# Reading an antibody interface with YcfA

The target is the RNA binding protein YcfA, of the HicA-like mRNA interferase family: MPNPFPSLKAKQMLAVLLSLGYEERARRGSHRKLVCEGRPPLTFAFHDGVSLAPGVVKDILVKQVGLDIEEALKVVRGDD

The starting binder is an antibody Fv: VH: QVQLVQSGAEVKKPGSSVKVSCKASGYTSNILIISWVRQAPGQGLEWIGGIANVLDTTNYNAKFQGRVTITVDKSTTTAYMELSSLRSEDTAVYFCAREPILGGDGPKGVWGQGTTVTVSS VL: DIQMTQSPSSLSASVGDRVTITCKASQSVSYGLAWYQQKPGKAPKFLIYAADMRISGVPDRFSGSGSGTDFTLTISSLQPEDFATYFCQQFVRPPYTFGQGTKLEIK

The predicted pose of the binder on its target:
């Protein structure tokens, strides 16, 4: 089945994570480390002007953040 | 079509509490990422705190030192901000805002109309 | 806390003018900056999210730029409805602080 997640620019993903309550820690190279109280830290590669593939978007929101697929889709696609 | 409708104005005595509601309507989901911001008369904007109900994360401005509690009732899609131990300097207009969510035609966000809270003896 | 300093605090301009407003953070906020418009007696409105992403429905004469510590809001051709107070806000690290505001007045 095709991945239903959109591609996002890296800064769009960062903005989503910040709005969910994550904080950016001091970055190391191209990787951004984000933390949220009571949850495991997450990282992703950030390059200005570069888009994250749909699989990466899904991995961040579902696997790393821990949203279910329906919640994650609504966070990045809105209420349609 | 998405709206945030806040509860009405309140007049309070020092030392009491106030609980402001912020009801979201026009949503197709119950996902709420809500910030609370206040504006004292003639002053700028001050962030109070926020909640993302999908993760049950809350963040507070430490300035309020445990005087504020932010909650969401998912069944009514209503956010609440309760501020206790009120002081005269808490007199302000209190706003809720739904943080922008990505959409097909760009990010969307909305603010409530504001709730005036007056603290006087 | 991260301090957000706007410049200028106020300015007067005419319809049709190009206007720039700056916001400087006391430490890096990456792209975690938003711009708001507020008219007297009204709630603020979202204008720009994540430094340069225009909110849905905001006219394209509004643009944002910058990253790190230095950010700019530009209105390319001022309209009568643009006379308002503008605020920036960082949303990287609590407390999510606002700039002091820039009042844009008709000349």
């Amino acid at each position: 089945m095709p991945n239903p997640f959109p591609s996002l620019k890296a800064k769009q993903m960062l903005a989503v994570l910040l709005s969910l309550g994550y904080e950016e820690r001091a970055r190391r190279g191209s990787h951004r480390k984000l933390v949220c109280e009571g949850r495991p830290p997450l990282t992703f590669a950030f390059h200005d002007g570069v888009s994250l593939a749909p699989g990466v978007v899904k991995d961040i929101l579902v696997k790393q953040v821990g949203l279910d697929i329906e919640e994650a889709l609504k966070v990045v696609r809105g209420d349609d | 079509q998405v709206q945030l409708v806040q509860s009405g104005a309140e007049v309070k005595k020092p030392g009491s509490s106030v609980k402001v509601s912020c009801k979201a309507s026009g949503y197709t989901s119950n996902i709420l990422i809500i910030s609370w911001v206040r504006q004292a008369p003639g002053q700028g904007l001050e962030w109070i705190g926020g909640i993302a109900n999908v993760l049950d994360t809350t963040n507070y401005n430490a300035k309020f030192q445990g005087r504020v509690t932010i909650t969401v009732d998912k069944s009514t899609t209503t956010a609440y901000m309760e501020l206790s131990s009120l002081r005269s300097e808490d007199t302000a207009v209190y706003f809720c805002a739904r943080e922008p969510i990505l959409g097909g035609d760009g990010p969307k966000g909305v603010w409530g109309q504001g709730t005036t809270v007056t603290v006087s003896s | 806390d991260i301090q957000m300093t706007q410049s200028p605090s106020s300015l007067s301009a005419s319809v049709g003018d190009r206007v720039t407003i700056t916001c400087k953070a006391s430490q890096s906020v990456s792209y975690g900056l938003a711009w708001y418009q507020q008219k007297p007696g009204k709630a603020p409105k979202f204008l720009i999210y994540a430094a340069d992403m225009r909110i849905s429905g905001v006219p394209d004469r509004f643009s944002g730029s910058g990253s790190g510590t230095d950010f700019t809001l530009t209105i390319s051709s001022l309209q009568p409805e643009d006379f308002a107070t503008y605020f920036c806000q960082q949303f990287v690290r609590p407390p999510y602080t606002f700039g002091q505001g820039t009042k844009l007045e008709i000349k």

The site combines the target's helical residues, including A15, L18, L20 and V75, with loops carrying the acidic E23, E24, D48 and D79. The heavy chain covers target L20 and the stretch from L67 to D79, while the light chain faces target K11, L18, E23 and D48. Numbering is sequential along each chain and follows no antibody scheme.

All structures and binding changes here are computed by a model, and none is measured. Each mutant is made from the baseline, the best design so far, and replaces it only if predicted to bind better.

## CDR-H2 and the light-chain loops

For heavy-chain N59→D, the model expects binding to fall sharply. In CDR-H2, the asparagine only grazes target G21 and E23, and the mutant cannot be placed on the target with confidence. Aspartate has nearly the same shape but adds a negative charge, so repulsion from target E23 is a reasonable inference.

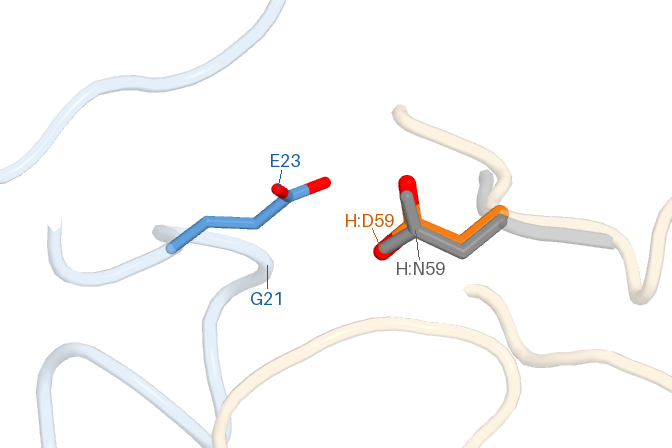
Heavy-chain N59→D is laid onto the baseline pose, with the old side chain gray, the new one orange, and target G21 and E23 blue. Here and below, any dashes link polar atoms that lie close in one sampled model; the text follows the consensus of the predictions, so the two can differ.

After light-chain S30→R, predicted binding is far worse than that of the baseline. This CDR-L1 serine hydrogen-bonds to target R32, whereas the arginine mutant has no reliable pose. A long cation probably both removes the bond and crowds a target residue of like charge.

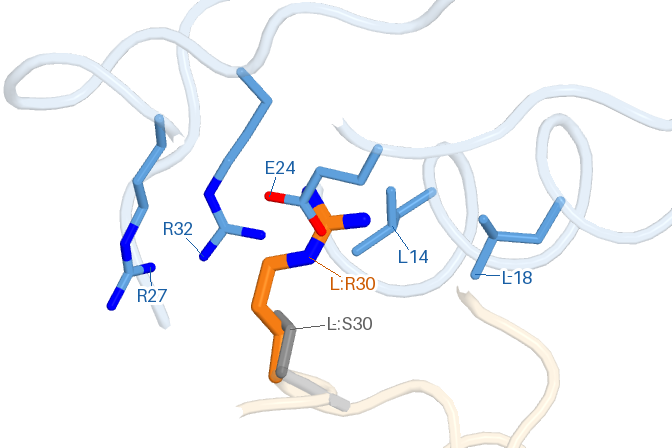
Light-chain S30→R is overlaid on the baseline pose among target L14, L18, E24, R27 and R32.

With light-chain A50→G, interaction with the target is predicted to be unaffected. The CDR-L2 alanine brushes target K11 and A15, and glycine keeps only the faint contact with A15. The methyl group seems to contribute little, and the baseline keeps alanine.

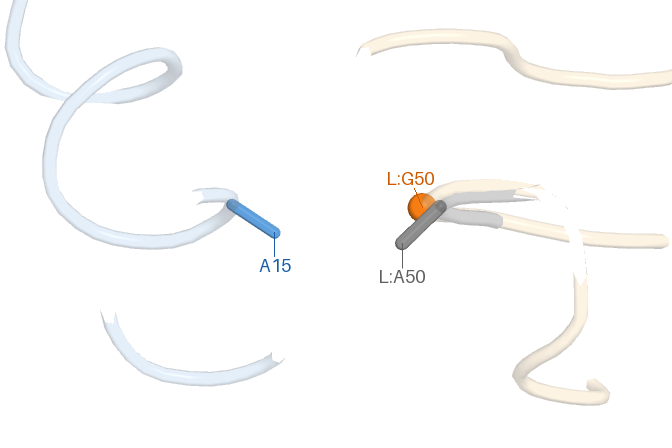
Light-chain A50→G is shown beside target A15.

The computed binding call for light-chain R93→T is essentially no change. In CDR-L3, arginine skims target E23 and E24, while threonine holds no lasting contact. Heavy-chain L102 also leaves target V16. Opposite charges that merely lie near one another apparently add little here.

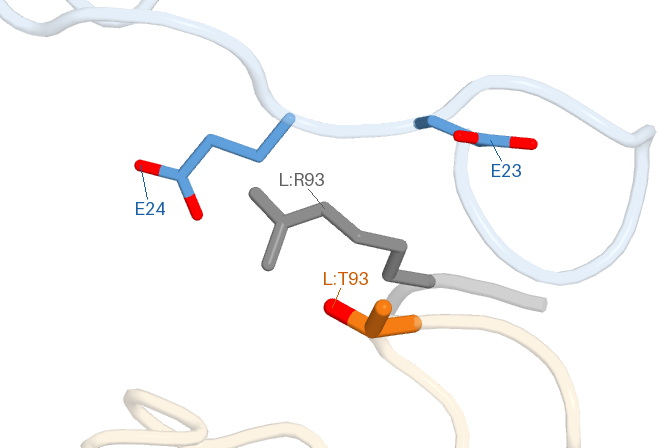
Light-chain R93→T is shown with target E23 and E24.

## CDR-H3 and the surroundings of target K11

Set against the baseline, heavy-chain G103→D is predicted to underperform by a wide margin. The CDR-H3 glycine just reaches target R77, and the model finds no dependable placement for the mutant. Despite that nearby positive charge, the loop may lack room for a side chain, or target D79 and D80 may repel the acid.

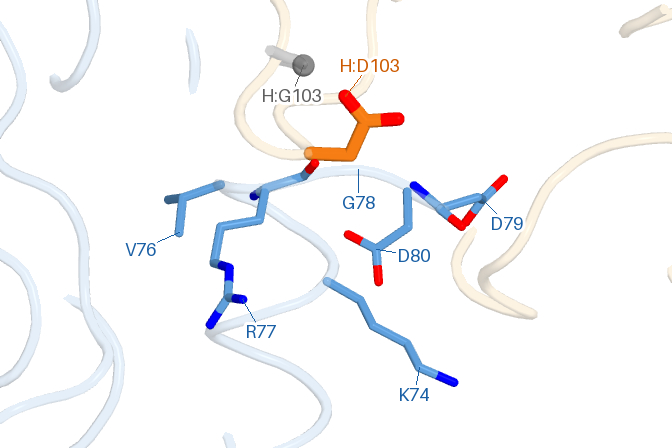
Heavy-chain G103→D is laid onto the baseline pose near target K74 and V76 through D80.

For light-chain Y31→R, the model expects binding to fall. The CDR-L1 tyrosine rests against target K11, F46 and D48 and hydrogen-bonds to D48. With arginine, the pose becomes uncertain. Arginine could in principle pair with the aspartate, but it likely sacrifices ring packing and brings positive charge close to the lysine.

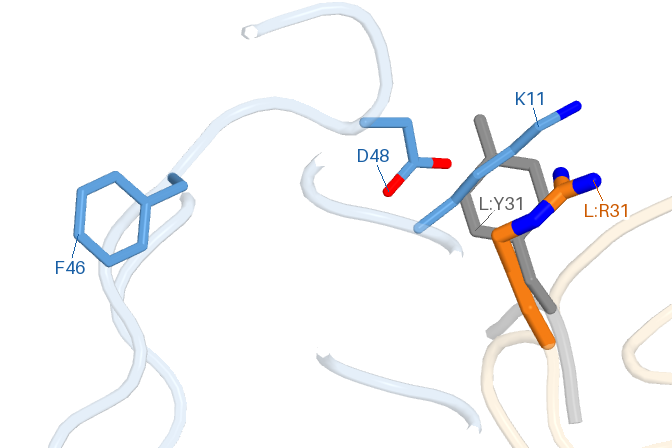
Light-chain Y31→R is shown with target K11, F46 and D48.

Modelled binding after light-chain A50→D is far worse than the baseline's. Alanine's slight contacts with target K11 and A15 give way to a complex the model cannot settle. Since glycine is tolerated, the likely problem is fitting a larger, charged group against the helix, even with a lysine nearby.

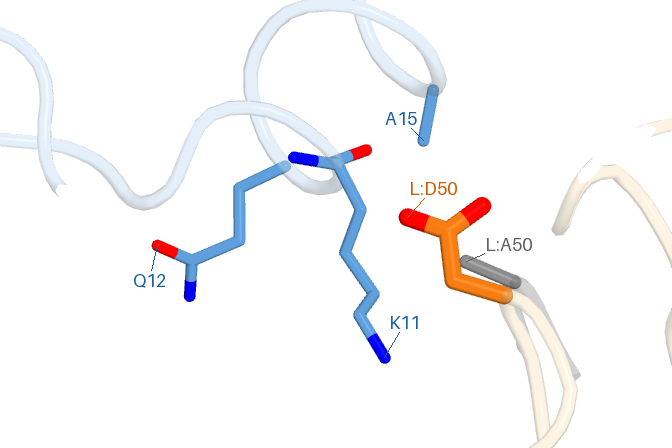
Light-chain A50→D is superimposed on the baseline pose beside target K11, Q12 and A15.

## Around target L18 and L20

With heavy-chain V54→I, interaction with the target is expected to stay about the same. Both side chains lie against target L67 and E71 from CDR-H2. The extra carbon fits but finds no new partner, and valine stays.

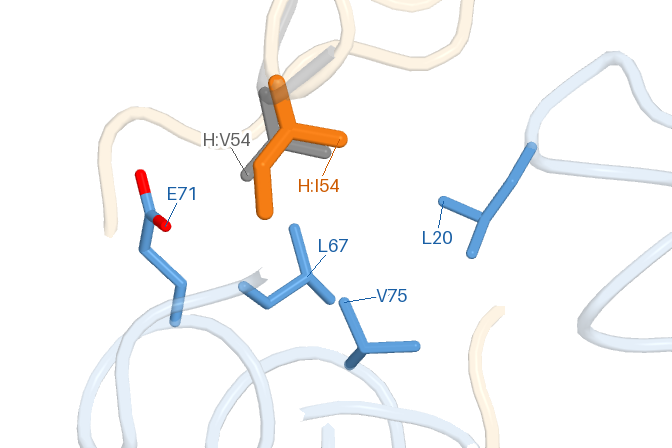
Heavy-chain V54→I is shown among target L20, L67, E71 and V75.

The computed binding call for light-chain V92→N is a gain, and this mutant becomes the baseline. The CDR-L3 valine lightly touches target L18, E23 and E24; asparagine does likewise and also grazes target Y22. Heavy-chain L32 replaces I31 against target K74, and heavy-chain T57 loses its hydrogen bond to the target L20 backbone. An amide may suit the polar loop better than valine does, though these contacts do not clearly explain the gain.

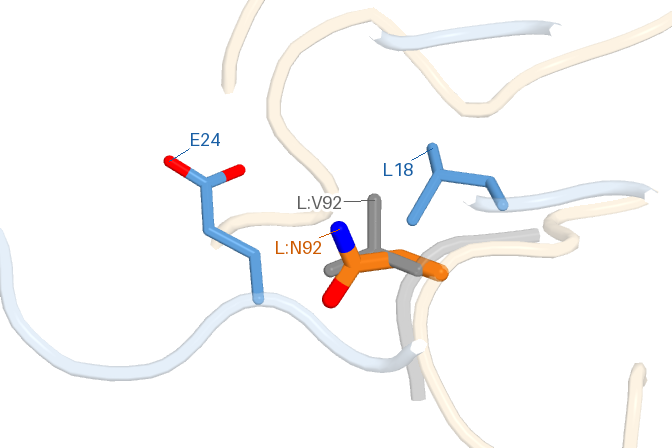
Light-chain V92→N is shown with target L18 and E24.

Tried on this new baseline, heavy-chain V54→I is predicted to match it. The position again meets target L67 and E71 with either residue. Heavy-chain I31 gains packing with target K74 and V75 as heavy-chain L32 leaves K74, an exchange of no apparent net benefit. Valine is retained.

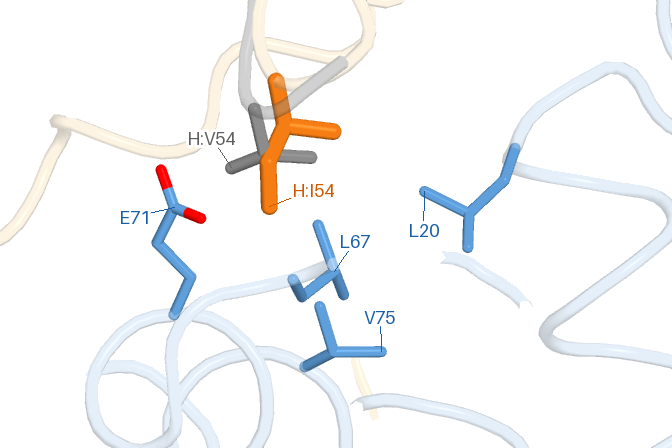
Heavy-chain V54→I is drawn with target L20, L67, E71 and V75.

For heavy-chain A52→S, the model expects binding to hold. The CDR-H2 alanine sits against target L20, which serine only brushes. Among other shifts, heavy-chain V54 picks up target L20, and heavy-chain L55 trades target V65 and L67 for Y22. These neighbours may compensate for the looser contact, but the substitution is not kept.

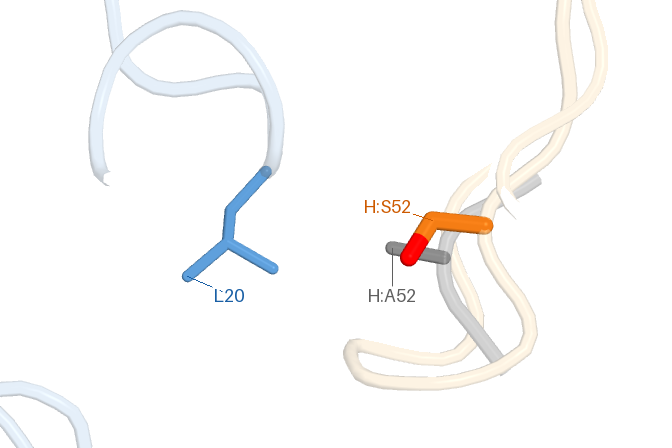
Heavy-chain A52→S is shown beside target L20.

## Charge pairs and the light-chain framework

After light-chain D52→M, predicted binding is much worse than that of the baseline. The CDR-L2 aspartate forms a salt bridge with target K11, and the methionine mutant yields no trustworthy pose. Loss of the charge pair is the simplest explanation. Compare light-chain position 50, where aspartate is disfavoured: the exact placement of an acid seems to matter.

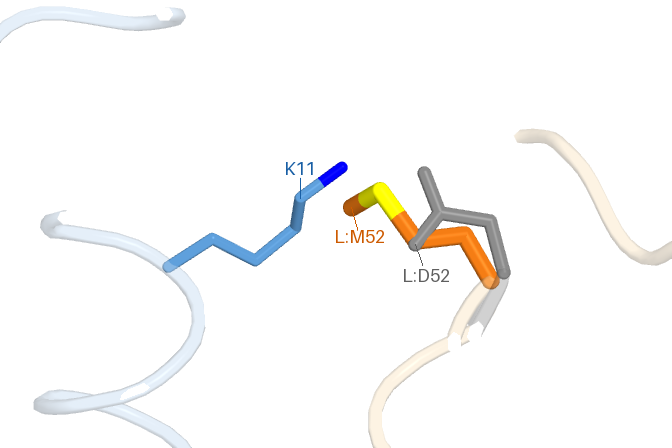
Light-chain D52→M is laid onto the baseline pose next to target K11.

With heavy-chain K108→R, interaction with the target is predicted to be unaffected. The CDR-H3 lysine makes a salt bridge with target D80, while arginine has no persistent target contact. This particular bridge therefore looks dispensable, at least with arginine in its place. Lysine remains in the baseline.

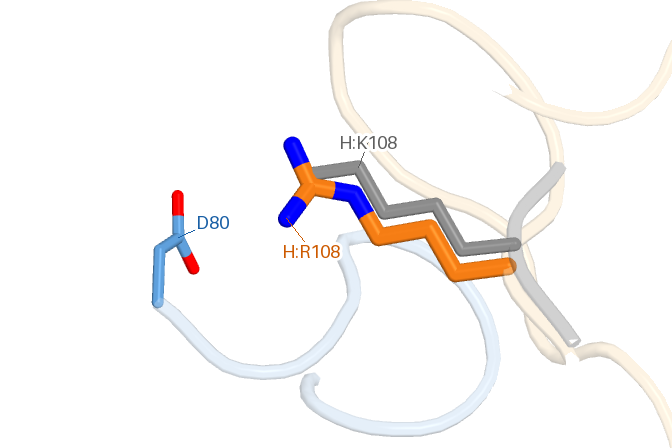
Heavy-chain K108→R is shown with target D80.

The modelled binding call for light-chain Y49→S is a gain, and the substitution is carried forward. By this stage the framework tyrosine only skims target A15 and S19, and serine makes no stable contact. Heavy-chain L102 moves from target L8 and V16 to A15 and gains a backbone hydrogen bond to target Q12. Heavy-chain N30 bonds to target K74, while heavy-chain T28 leaves target D79. Removing the bulky ring may let CDR-H3 settle more favourably against the helix.

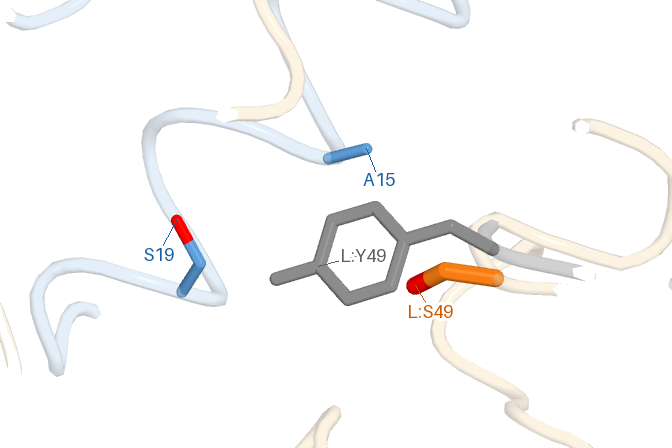
Light-chain Y49→S is shown near target A15 and S19.

## CDR-L3 and CDR-H3

Set against the baseline, light-chain P94→H is predicted to outperform it, and so replaces it. Proline contacts target E23, whereas histidine lies against both G21 and E23 and hydrogen-bonds to E23 through its backbone. Light-chain N92 gains backbone and side-chain hydrogen bonds with target E24, and light-chain Y96 bonds to the target L18 backbone. Proline lacks an amide hydrogen and restricts the chain, so replacing it plausibly lets CDR-L3 align with the target loop.

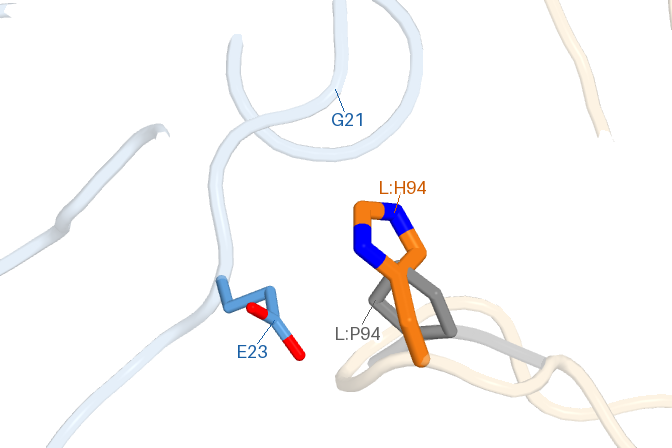
Light-chain P94→H is shown with target G21 and E23.

For light-chain Y96→M, the model expects binding to hold. The tyrosine's hydrogen bond to the target L18 backbone disappears, and methionine finds no regular partner. Light-chain H94 gains a hydrogen bond to target E23, which may offset the loss, while heavy-chain L55 leaves target L67. The baseline keeps tyrosine.

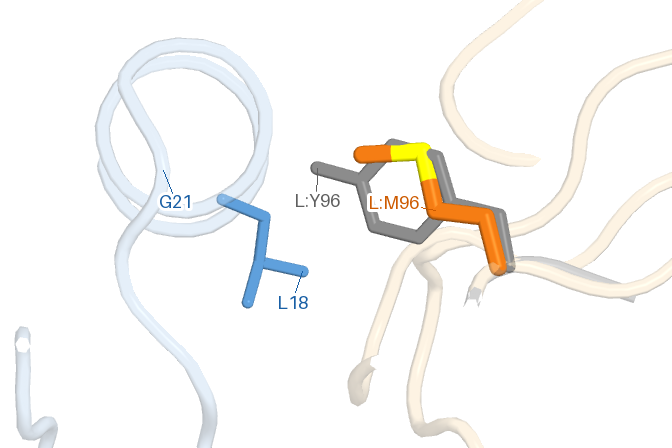
Light-chain Y96→M is shown near target L18 and G21.

Computed binding after heavy-chain K108→G is worse than the baseline's. Here lysine lies against target D79, bonds to it through the backbone and pairs with target D80; glycine keeps none of this. The salt bridge from heavy-chain R98 to target D79 and the bond from heavy-chain N30 to target K74 also go, despite some new packing nearby. Because arginine is tolerated earlier without the D80 bridge, the cost more likely comes from a loosened CDR-H3 and its disturbed hold on target D79.

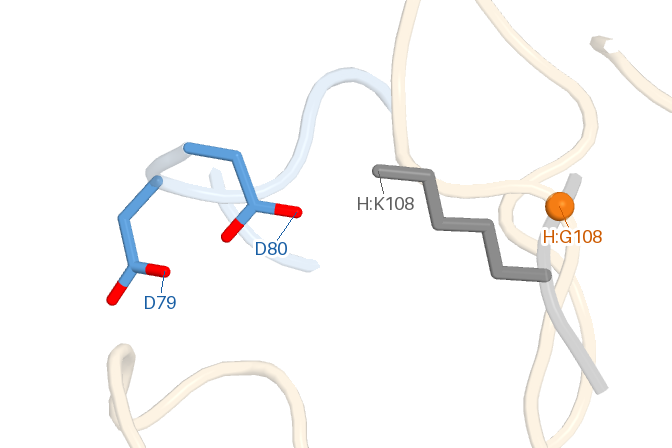
Heavy-chain K108→G is shown with target D79 and D80.

With light-chain F91→L, interaction with the target is predicted to be strongly disfavoured. The CDR-L3 phenylalanine presses against target L18, which leucine scarcely reaches. Some contacts form elsewhere, but heavy-chain N30 and I101 lose hydrogen bonds to target K74 and D79, and heavy-chain L55 leaves target L67. Both side chains are hydrophobic, so the ring's size and shape probably help seat the whole Fv.

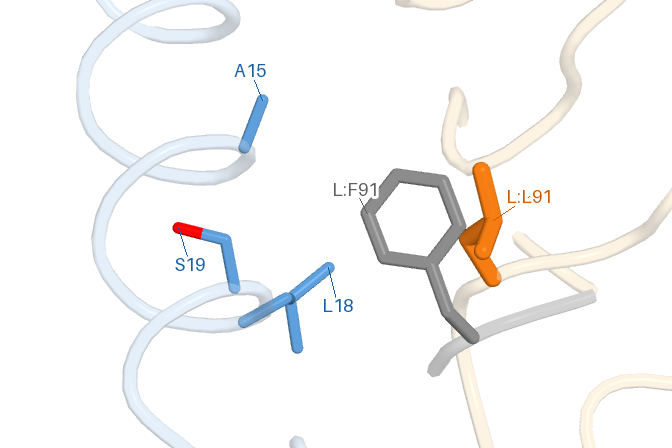
Light-chain F91→L is shown among target A15, L18 and S19.

## The whole interface

The best design carries light-chain Y49→S, V92→N and P94→H, and is predicted to bind far better than the starting Fv, with a confidently modelled interface.

Its sequence is: VH: QVQLVQSGAEVKKPGSSVKVSCKASGYTSNILIISWVRQAPGQGLEWIGGIANVLDTTNYNAKFQGRVTITVDKSTTTAYMELSSLRSEDTAVYFCAREPILGGDGPKGVWGQGTTVTVSS VL: DIQMTQSPSSLSASVGDRVTITCKASQSVSYGLAWYQQKPGKAPKFLISAADMRISGVPDRFSGSGSGTDFTLTISSLQPEDFATYFCQQFNRHPYTFGQGTKLEIK

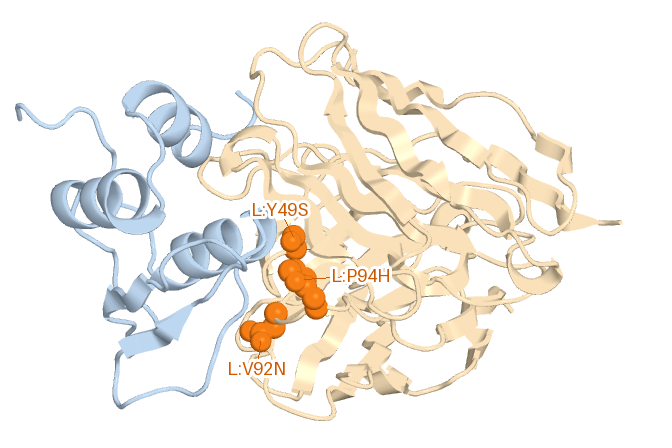
The final complex shows the target in pale blue and the binder in pale orange, with side chains that differ from the start as orange spheres.

On the light chain, the predictions favour aromatic rings at 91, against target L18, and at 31, against target K11, F46 and D48. They also favour an acid at 52 for target K11 and a small hydrogen-bonding residue at 30 for target R32. Serine is preferred to tyrosine at light-chain 49, while asparagine at 92 and histidine at 94 let CDR-L3 hydrogen-bond along target E23 and E24.

On the heavy chain, the favoured design sets hydrophobic I31, I33, A52, V54 and L55 over the patch around target L20, L67 and V75, with room for conservative changes at binder positions 52 and 54. CDR-H3 offers backbone hydrogen bonds to target Q12, V76 and D79, supported by heavy-chain R98 and a long basic residue at 108.

The predictions argue against aspartate at heavy-chain 59 or 103 or light-chain 50, arginine at light-chain 30 or 31, and glycine at heavy-chain 108. They also disfavour giving up the acid at light-chain 52 or the ring at light-chain 91. On this target, a position that makes little contact can still be a poor place for a new charge.